# Fitting a minibinder to Hymenobacter McrA

The site on McrA, a 5-methylcytosine-specific restriction endonuclease from Hymenobacter, posed a problem of mixed chemistry. Its largely helical surface set hydrophobic side chains among acidic and basic ones, so a binder had to cover the former without burying the latter unpaired. Every structure and binding outcome here was computed, not measured.

Target sequence: MCPTPTTAATTDRPKRTQGQNWITPKKRLAIYLRDGFCCAYCGKGIEAGVTLTLDHLKPYSLGGAISDHKNLITACLNCNSARGNRSLKAFVEVSAAYHQREGQEVLAYIRRQVRRVLKTKVAGEMLAQRGSCRKVLDEVQGGRPV

Starting 76-residue minibinder: MKSSSEELKKFVIRRLEFYAKLASKFGGKSFEKFQSFLKKIEKYLKNSPKFSPPFLKDILDDIQDAVEEVILSKRN

Predicted complex (target, then binder):
Amino acid sequence: MCPTPTTAATTDRPKRTQGQNWITPKKRLAIYLRDGFCCAYCGKGIEAGVTLTLDHLKPYSLGGAISDHKNLITACLNCNSARGNRSLKAFVEVSAAYHQREGQEVLAYIRRQVRRVLKTKVAGEMLAQRGSCRKVLDEVQGGRPV
Amino acid sequence: MKSSSEELKKFVIRRLEFYAKLASKFGGKSFEKFQSFLKKIEKYLKNSPKFSPPFLKDILDDIQDAVEEVILSKRN
């Protein structure tokens, strides 16, 4: 049994939702696939060696849905950690300037991505071929340097 | 500030290469037909600087959709 989503309503501190039980591996992979395995904030893809995570657009502690793909975007660990508890708009303004991107285009990209239907059949096939989300991500990354 | 046209092209080309690898690793035989298509798009993007961000986004979506079909075709 893959991790079953658990409510984090009692979480006392903001944390990246890296726990095993809050989202299924298939749904996690489907969101990465939706987003091209690419960080929404800095634009780096998994092939560049970044670690991908899922960032809640509205934090769960503020009433955001924990596993709804409409509230989730792919982000590298560095950007997700740098955002912390900041609102999406506040963080994107800083992040976009740092990465020489237009903040409004980043926000528009994020809004576009979260409206897409998840291709769960494709994610399921990739999982079936490799056995786990970690193995899929390792293969997609290409194994180049640590 | 605006992103440079060269940065957008680099990003799209990197994503074409990424999707080619994805199709190769998960898509099997259908990849060969798809590979030729991706190289044609890459050449087209390199030779024309007039792409808007929405147009480039649509190209990436279409490529992703095509790769996903290739992956599904291998399952059975």
């Amino acid at each position: 049994m893959c991790p079953t989503p658990t409510t984090a309503a009692t979480t006392d501190r903001p944390k990246r939702t890296q726990g095993q039980n809050w989202i299924t591996p298939k749904k996690r992979l489907a969101i990465y696939l939706r987003d091209g395995f690419c960080c929404a904030y800095c634009g780096k893809g998994i092939e560049a060696g970044v670690t991908l995570t899922l960032d809640h657009l509205k934090p769960y502690s503020l009433g955001g849905a924990i596993s709804d793909h409409k509230n989730l975007i792919t982000a590298c660990l560095n950007c997700n950690s740098a955002r912390g508890n900041r609102s999406l708009k506040a963080f994107v303004e800083v992040s976009a300037a740092y990465h020489q991107r237009e903040g409004q285009e980043v926000l528009a990209y994020i809004r576009r991505q979260v409206r897409r239907v998840l291709k769960t059949k494709v994610a399921g096939e990739m999982l079936a071929q490799r056995g786990s989300c970690r193995k899929v991500l390792d293969e997609v990354q290409g194994g180049r340097p640590v | 500030m605006k992103s440079s046209s060269e940065e957008l092209k680099k990003f799209v080309i990197r994503r074409l290469e990424f999707y080619a690898k994805l199709a190769s690793k998960f898509g099997g035989k259908s990849f060969e037909k798809f590979q030729s298509f991706l190289k044609k798009i890459e050449k087209y993007l390199k030779n024309s600087p007039k792409f808007s961000p929405p147009f480039l986004k649509d190209i990436l979506d279409d490529i992703q959709d095509a790769v996903e079909e290739v992956i599904l075709s291998k399952r059975n």

In the starting model, binder helix 1 laid F18, L22 and F26 across target residues including F37, M126 and V140, while helix 3 offered carboxylates to target R112, R116 and K119. Each mutant was built on the baseline, the best design up to that point.

## 1. F26N+Q64I+D65W

The complex with F26N+Q64I+D65W was predicted to be far looser than with the starting baseline. Binder F26 had rested against target M126, V136 and V140, Q64 had hydrogen-bonded to the target L33 backbone, and D65 had paired with target K119. The mutant could not be placed reliably, and any of the replacements might have been responsible.

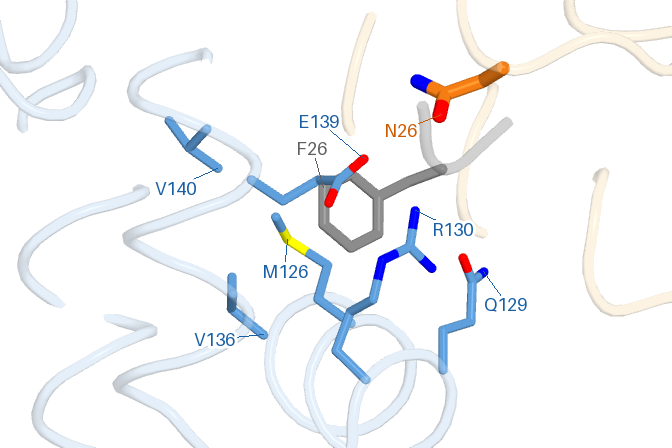
F26N laid onto the earlier pose near target M126, V136 and V140, with the old side chain gray, the new one orange and target residues blue. Here and below, any dashes link polar atoms that lie close in one sampled model; the description keeps to bonds found in a majority of the models.

## 2. S3M+L22F+K57I

The binder bearing S3M+L22F+K57I was expected to engage less tightly than the baseline. Yet binder F22 added target L33 and F37 to the leucine's partners, M126 and V140, while M3 reached target R101 and E105, and I57 settled against target R112. These gains did not explain the decline.

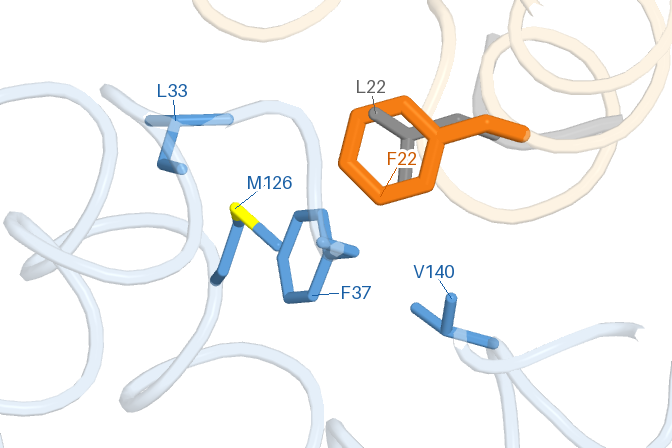
L22F among target L33, F37, M126 and V140.

## 3. E17R+E68I+R75K

E17R+E68I+R75K was computed to reduce affinity. Binder I68 still touched target K119 but could not form the glutamate's salt bridge, and K75 only grazed target E125, where the arginine had packed. Binder position 17 stayed outside the interface, so weaker pairing along helix 3 seemed a plausible cause.

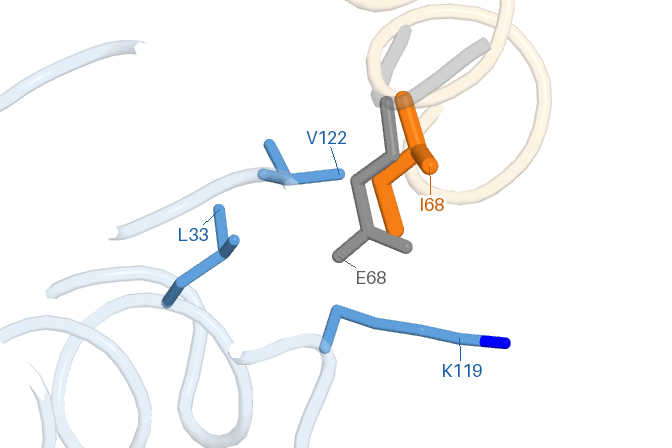
E68I beside target L33, K119 and V122.

## 4. E7V+F18Y+L72G

With E7V+F18Y+L72G, the modelled complex was much looser, with no dependable arrangement. Binder F18 had nestled among target F37, I46, E47 and V140, L72 had covered target K121 and V122, and E7 had lacked a partner. A buried hydroxyl or a helix-weakening glycine could each have been costly.

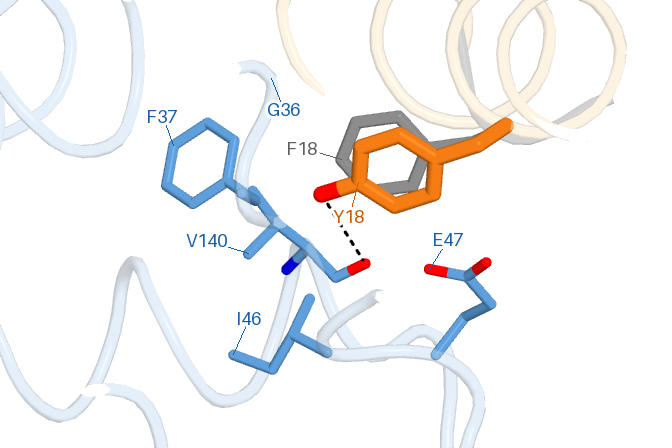
F18Y among target F37, I46, E47 and V140.

## 5. F11A+F26I+D61P

The F11A+F26I+D61P mutant was predicted to hold far less tightly, and its placement was uncertain. It lacked the rings that had met target C38 and the M126 region. Proline also removed the carboxylate facing target R112 and R116, and may have distorted binder helix 3.

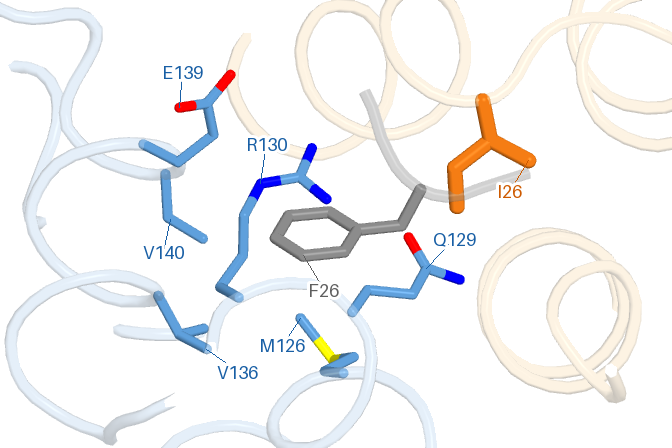
F26I overlaid on the earlier pose, near target M126, R130 and V140.

## 6. S4G+D61E+V67F

S4G+D61E+V67F was computed to enhance affinity and became the baseline. Binder F67 reached target L33 and M126, where valine had made no lasting contact. Binder E61 kept the salt bridge to target R112 but not R116, and position 4 remained free. Added hydrophobic burial was a likely contributor, though it was not tested alone.

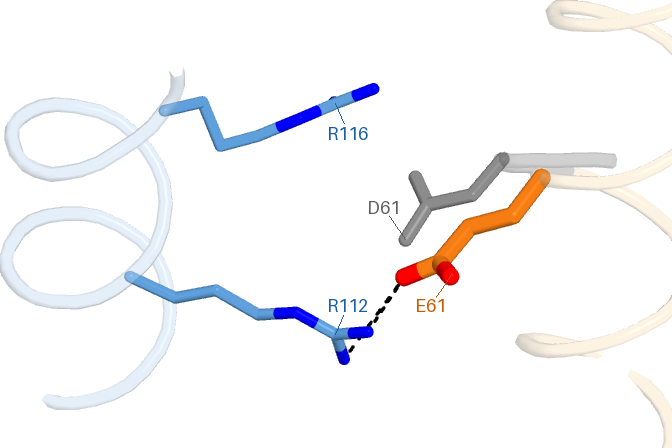
D61E beside target R112 and R116.

## 7. K57Y+I71F

The complex with K57Y+I71F was predicted to be tighter, and both replacements were kept. Binder K57 had had no stable partner, whereas tyrosine lay against target A108, Y109 and R112 and hydrogen-bonded to the E105 backbone. Binder F71 retained target V122 and E125 and added M126. Both rings apparently covered surface that had been left open.

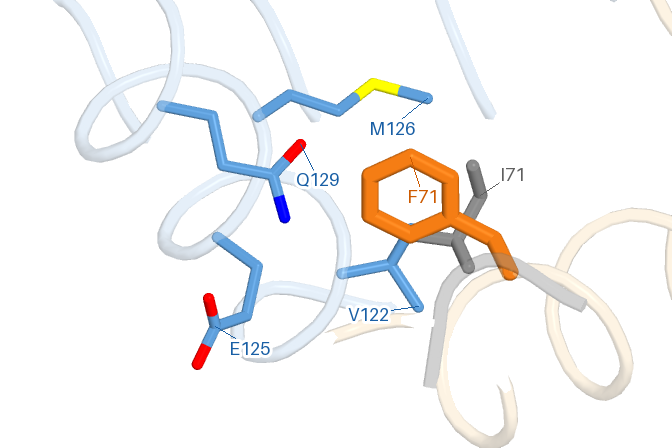
I71F beside target V122, E125 and M126.

## 8. S5P+F67T+R75D

The binder bearing S5P+F67T+R75D was expected to engage far less tightly than the new baseline. Binder T67 gave up target L33 and M126 and scarcely reached V122. Proline lost the serine's backbone hydrogen bond to target E105, and D75 lost the salt bridge to target E125, as a charge reversal would suggest.

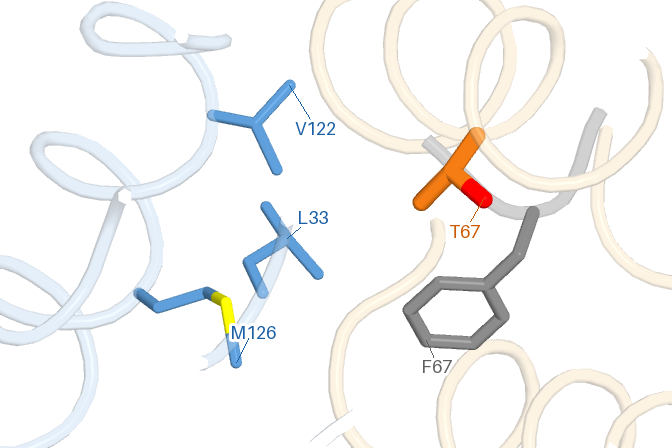
F67T near target L33, V122 and M126.

## 9. V12L+P54D+Q64K

V12L+P54D+Q64K raised the predicted affinity and was carried forward. Binder D54 formed a salt bridge with target R112, which proline had only brushed. Binder K64 exchanged the glutamine's hydrogen bond to target R116 for bonds to Q113 and the R34 backbone, and position 12 remained out of contact. The new interactions presumably outweighed having a positive charge near R116.

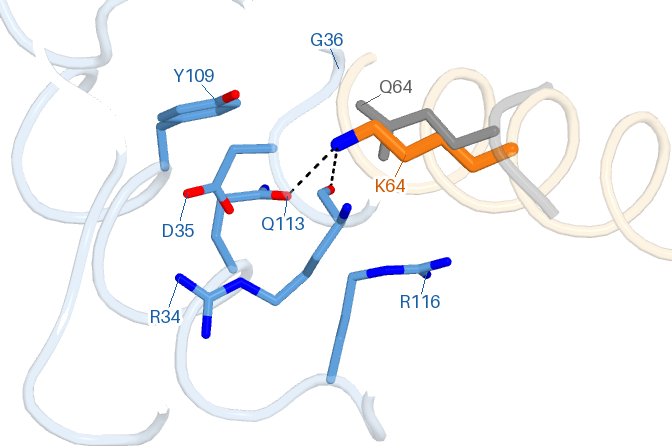
Q64K among target R34, Q113 and R116.

## 10. L8M+K9A+N76R

L8M+K9A+N76R gave a far looser predicted complex. Binder M8 added target Y109 to the leucine's contact with E105, while positions 9 and 76 had no steady partners before or after. Elsewhere, binder Y57 lost target E105 and A108, and K64 lost target Q113, suggesting an indirect cost.

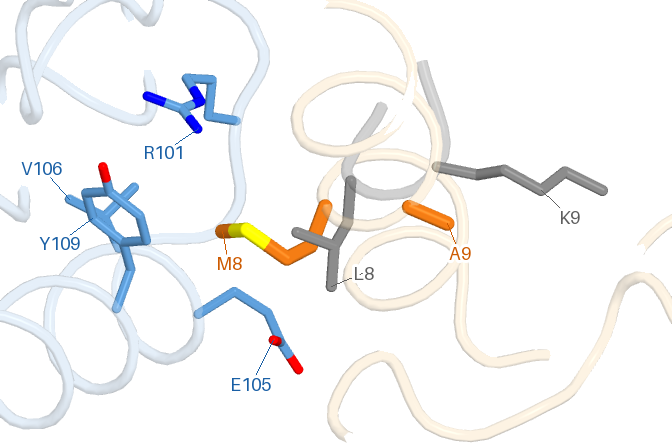
L8M and K9A with target E105 and Y109.

## 11. R14D+Y19F

The R14D+Y19F mutant was modelled as binding much less tightly. Binder F19 packed more closely than tyrosine against target L33 and G36, and D14 lost only a glancing contact with target G43. Binder S5 and L8 also left target E105, but the contacts did not account for so large a drop.

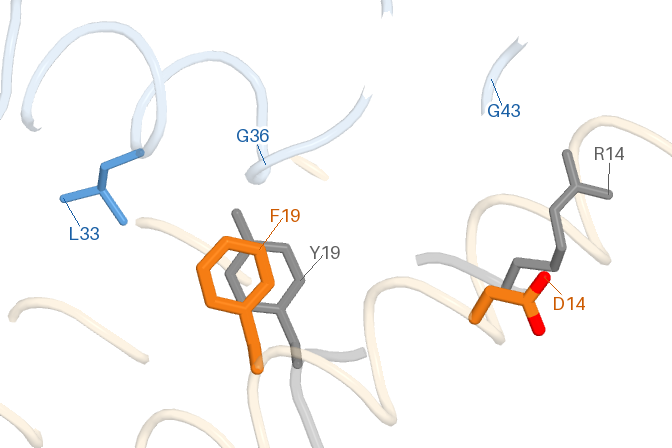
Y19F and R14D with target L33, G36 and G43.

## 12. K25I+N76R

K25I+N76R was computed to be about neutral for affinity and was not kept. Binder I25 stayed on target E139, traded G142 for V140 and made a backbone hydrogen bond to R130, while binder R76 found no partner. Binder S5 and L8 again left target E105, so those contacts appeared dispensable.

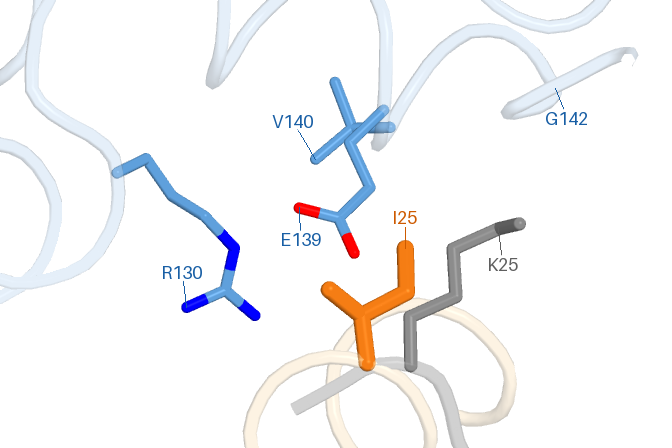
K25I near target R130, E139, V140 and G142.

## 13. Y19F+L45E+N76R

The complex with Y19F+L45E+N76R was predicted to be looser. Binder F19 met target G36 and F37, R76 reached target P145, and position 45, in helix 2, stayed clear of the target. The binder shifted, however, and perhaps paid for separating its Y57 from target E105 and A108, and its D58 from target R112.

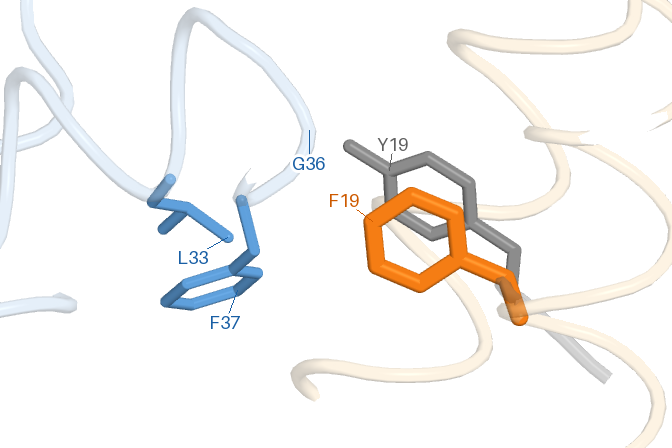
Y19F beside target L33, G36 and F37.

## 14. E68I+V70A+K74S

The binder bearing E68I+V70A+K74S was expected to engage about as tightly as the baseline, which was retained. In a shifted pose, binder I68 added target M126 to K119 and V122, S74 hydrogen-bonded to target R130 instead of skimming Q129, and position 70 remained free. In this company, a charge at binder position 68 seemed unnecessary.

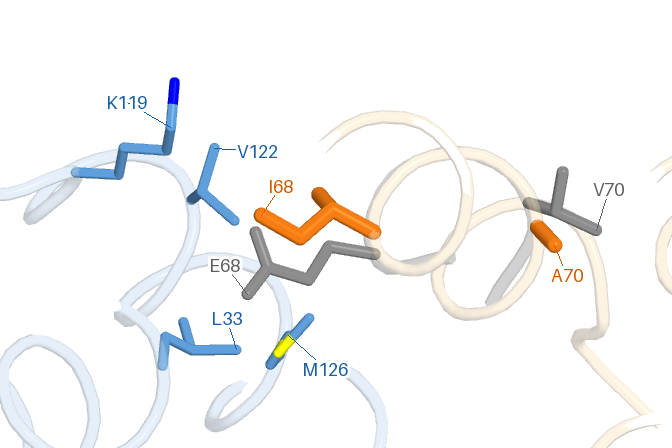
E68I and V70A near target K119, V122 and M126, with the old binder laid onto the new pose.

## 15. R15L+Y57W+L60V

R15L+Y57W+L60V sharply reduced the predicted affinity and yielded no trustworthy pose. Leucine could not reproduce binder R15's salt bridge to target E47 or its hydrogen bond to the G36 backbone. Tryptophan was bulkier than binder Y57 and lacked its hydroxyl, while L60 had hardly met target Y109. Their shares of the loss could not be separated.

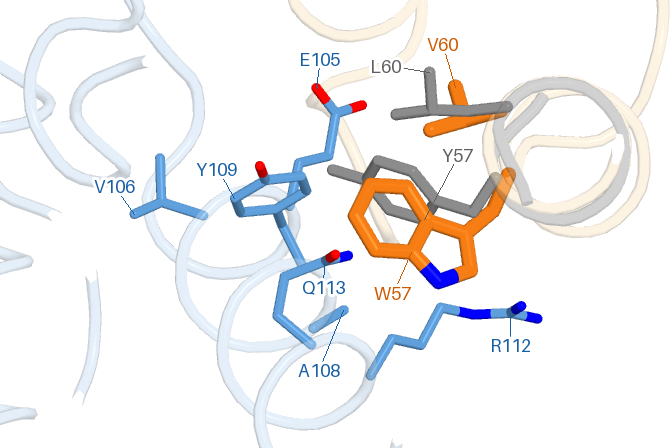
Y57W and L60V overlaid on the earlier pose, near target E105, A108, Y109 and R112.

## 16. E7H+L8T+E61Q

With E7H+L8T+E61Q, the computed complex was looser. Binder H7 and T8 gained hydrogen bonds to target Q100 and E105, respectively, but Q61 swapped the salt bridge with target R112 for a hydrogen bond to R116. Binder D65 also lost its pairing with R116, so poorer charge matching may have mattered.

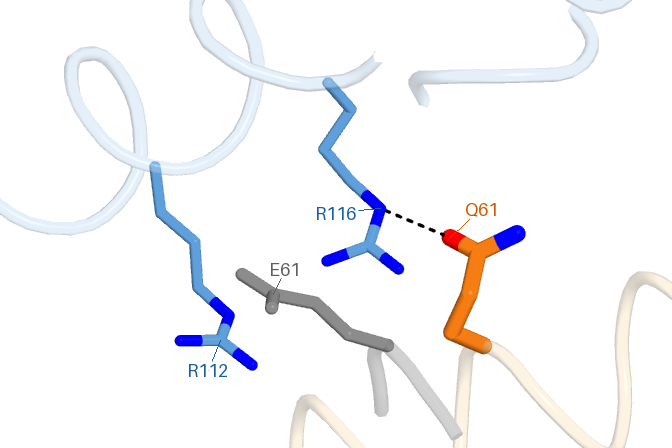
E61Q beside target R112 and R116.

## 17. F26Y+K64R+D65N

The F26Y+K64R+D65N mutant was predicted to bind less tightly. Binder Y26 hydrogen-bonded to target E139 and touched P145 but left R130. Binder R64 kept the target R34 backbone and lost Q113, while N65 traded a salt bridge with target R116 for a hydrogen bond to K119. The substitutes apparently did not compensate.

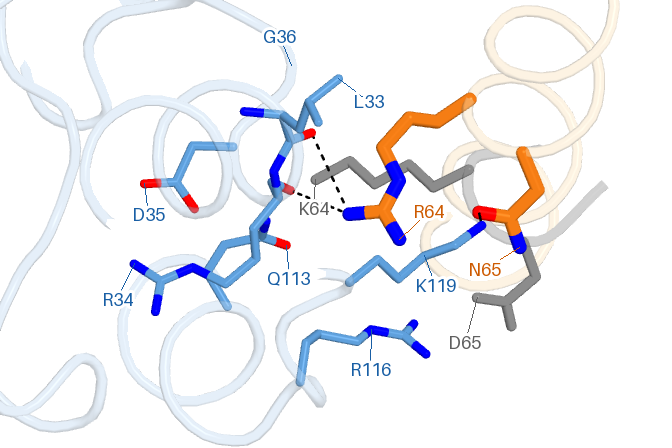
K64R and D65N among target R34, Q113, R116 and K119.

## 18. K25R+K64Q+F71L

K25R+K64Q+F71L lowered the modelled affinity. Back as glutamine, binder residue 64 merely leaned on target R116, without its bonds to R34 and Q113. Binder L71 kept only target V122, and R25 only target G142. This was consistent with useful roles for K64 and F71, without isolating either.

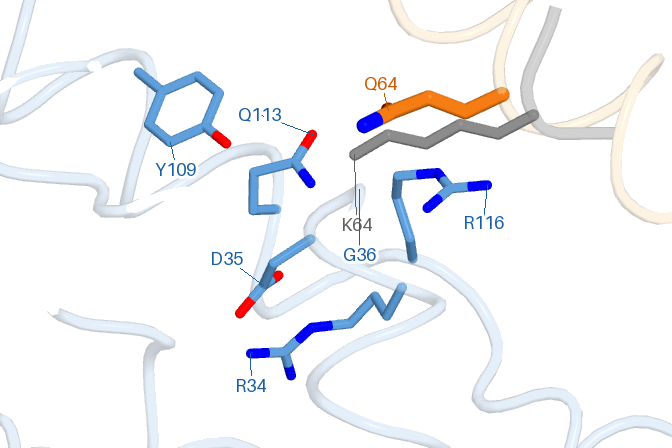
K64Q among target R34, Q113 and R116.

## 19. L8F+E68I+R75K

The complex with L8F+E68I+R75K was predicted to be far looser. Binder F8 made only marginal contact with target E105 and Y109, I68 added target L33, and K75 lost the salt bridge to target E125. Because E68I had been tolerated in mutant 14, suspicion fell more on the other replacements.

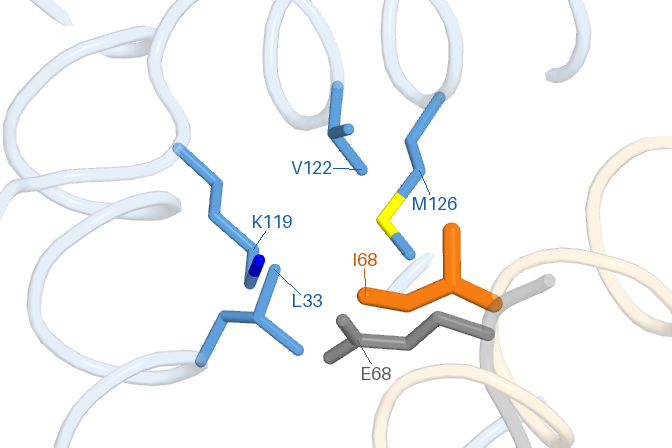
E68I near target L33, K119 and V122, with the old binder laid onto the new pose.

## What the predictions favored

The best design was mutant 9, carrying S4G+V12L+P54D+K57Y+D61E+Q64K+V67F+I71F. It was predicted to bind far better than the start, with a confidently modelled interface.

Final sequence: MKSGSEELKKFLIRRLEFYAKLASKFGGKSFEKFQSFLKKIEKYLKNSPKFSPDFLYDILEDIKDAFEEVFLSKRN

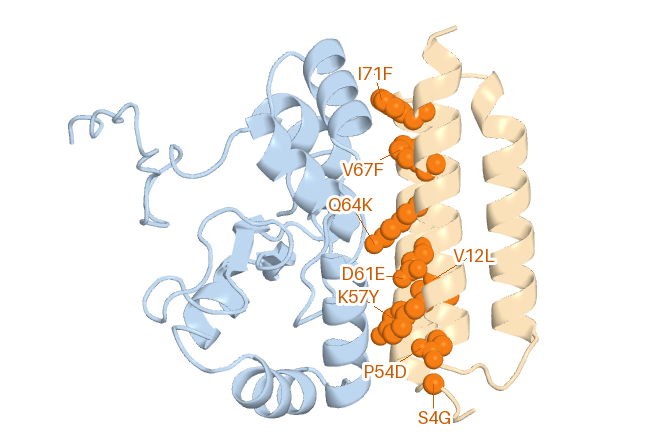
The final complex, with the target pale blue, the binder pale orange and side chains that differ from the start as orange spheres.

Replacements always came in groups, so preferences at single positions remained inferences. On binder helix 1, the predictions favored keeping phenylalanines at 11, 18 and 26, against target C38, F37 and R130 respectively, and arginine at 15 for target E47. On helix 3, they favored tyrosine at 57, packed on target Y109 and bonded to the E105 backbone, along with phenylalanines at 67 and 71 and leucine at 72 around target V122 and M126.

The favored charges mirrored the target's: binder D54, D58, E61 and D65 faced target R112 and R116, and binder R75 faced target E125. Binder K64 was an exception, tolerating nearby target R116 while donating hydrogen bonds to R34 and Q113.

The predictions disfavored mutants that stripped these rings or added hydroxyls at binder 18 or 26, neutralized the paired acids, replaced R15 or R75, or put proline or glycine well inside helix 3. Extra contacts alone were no guide: every mutant that pulled binder Y57 off target E105 and A108 fared worse, whatever it gained elsewhere.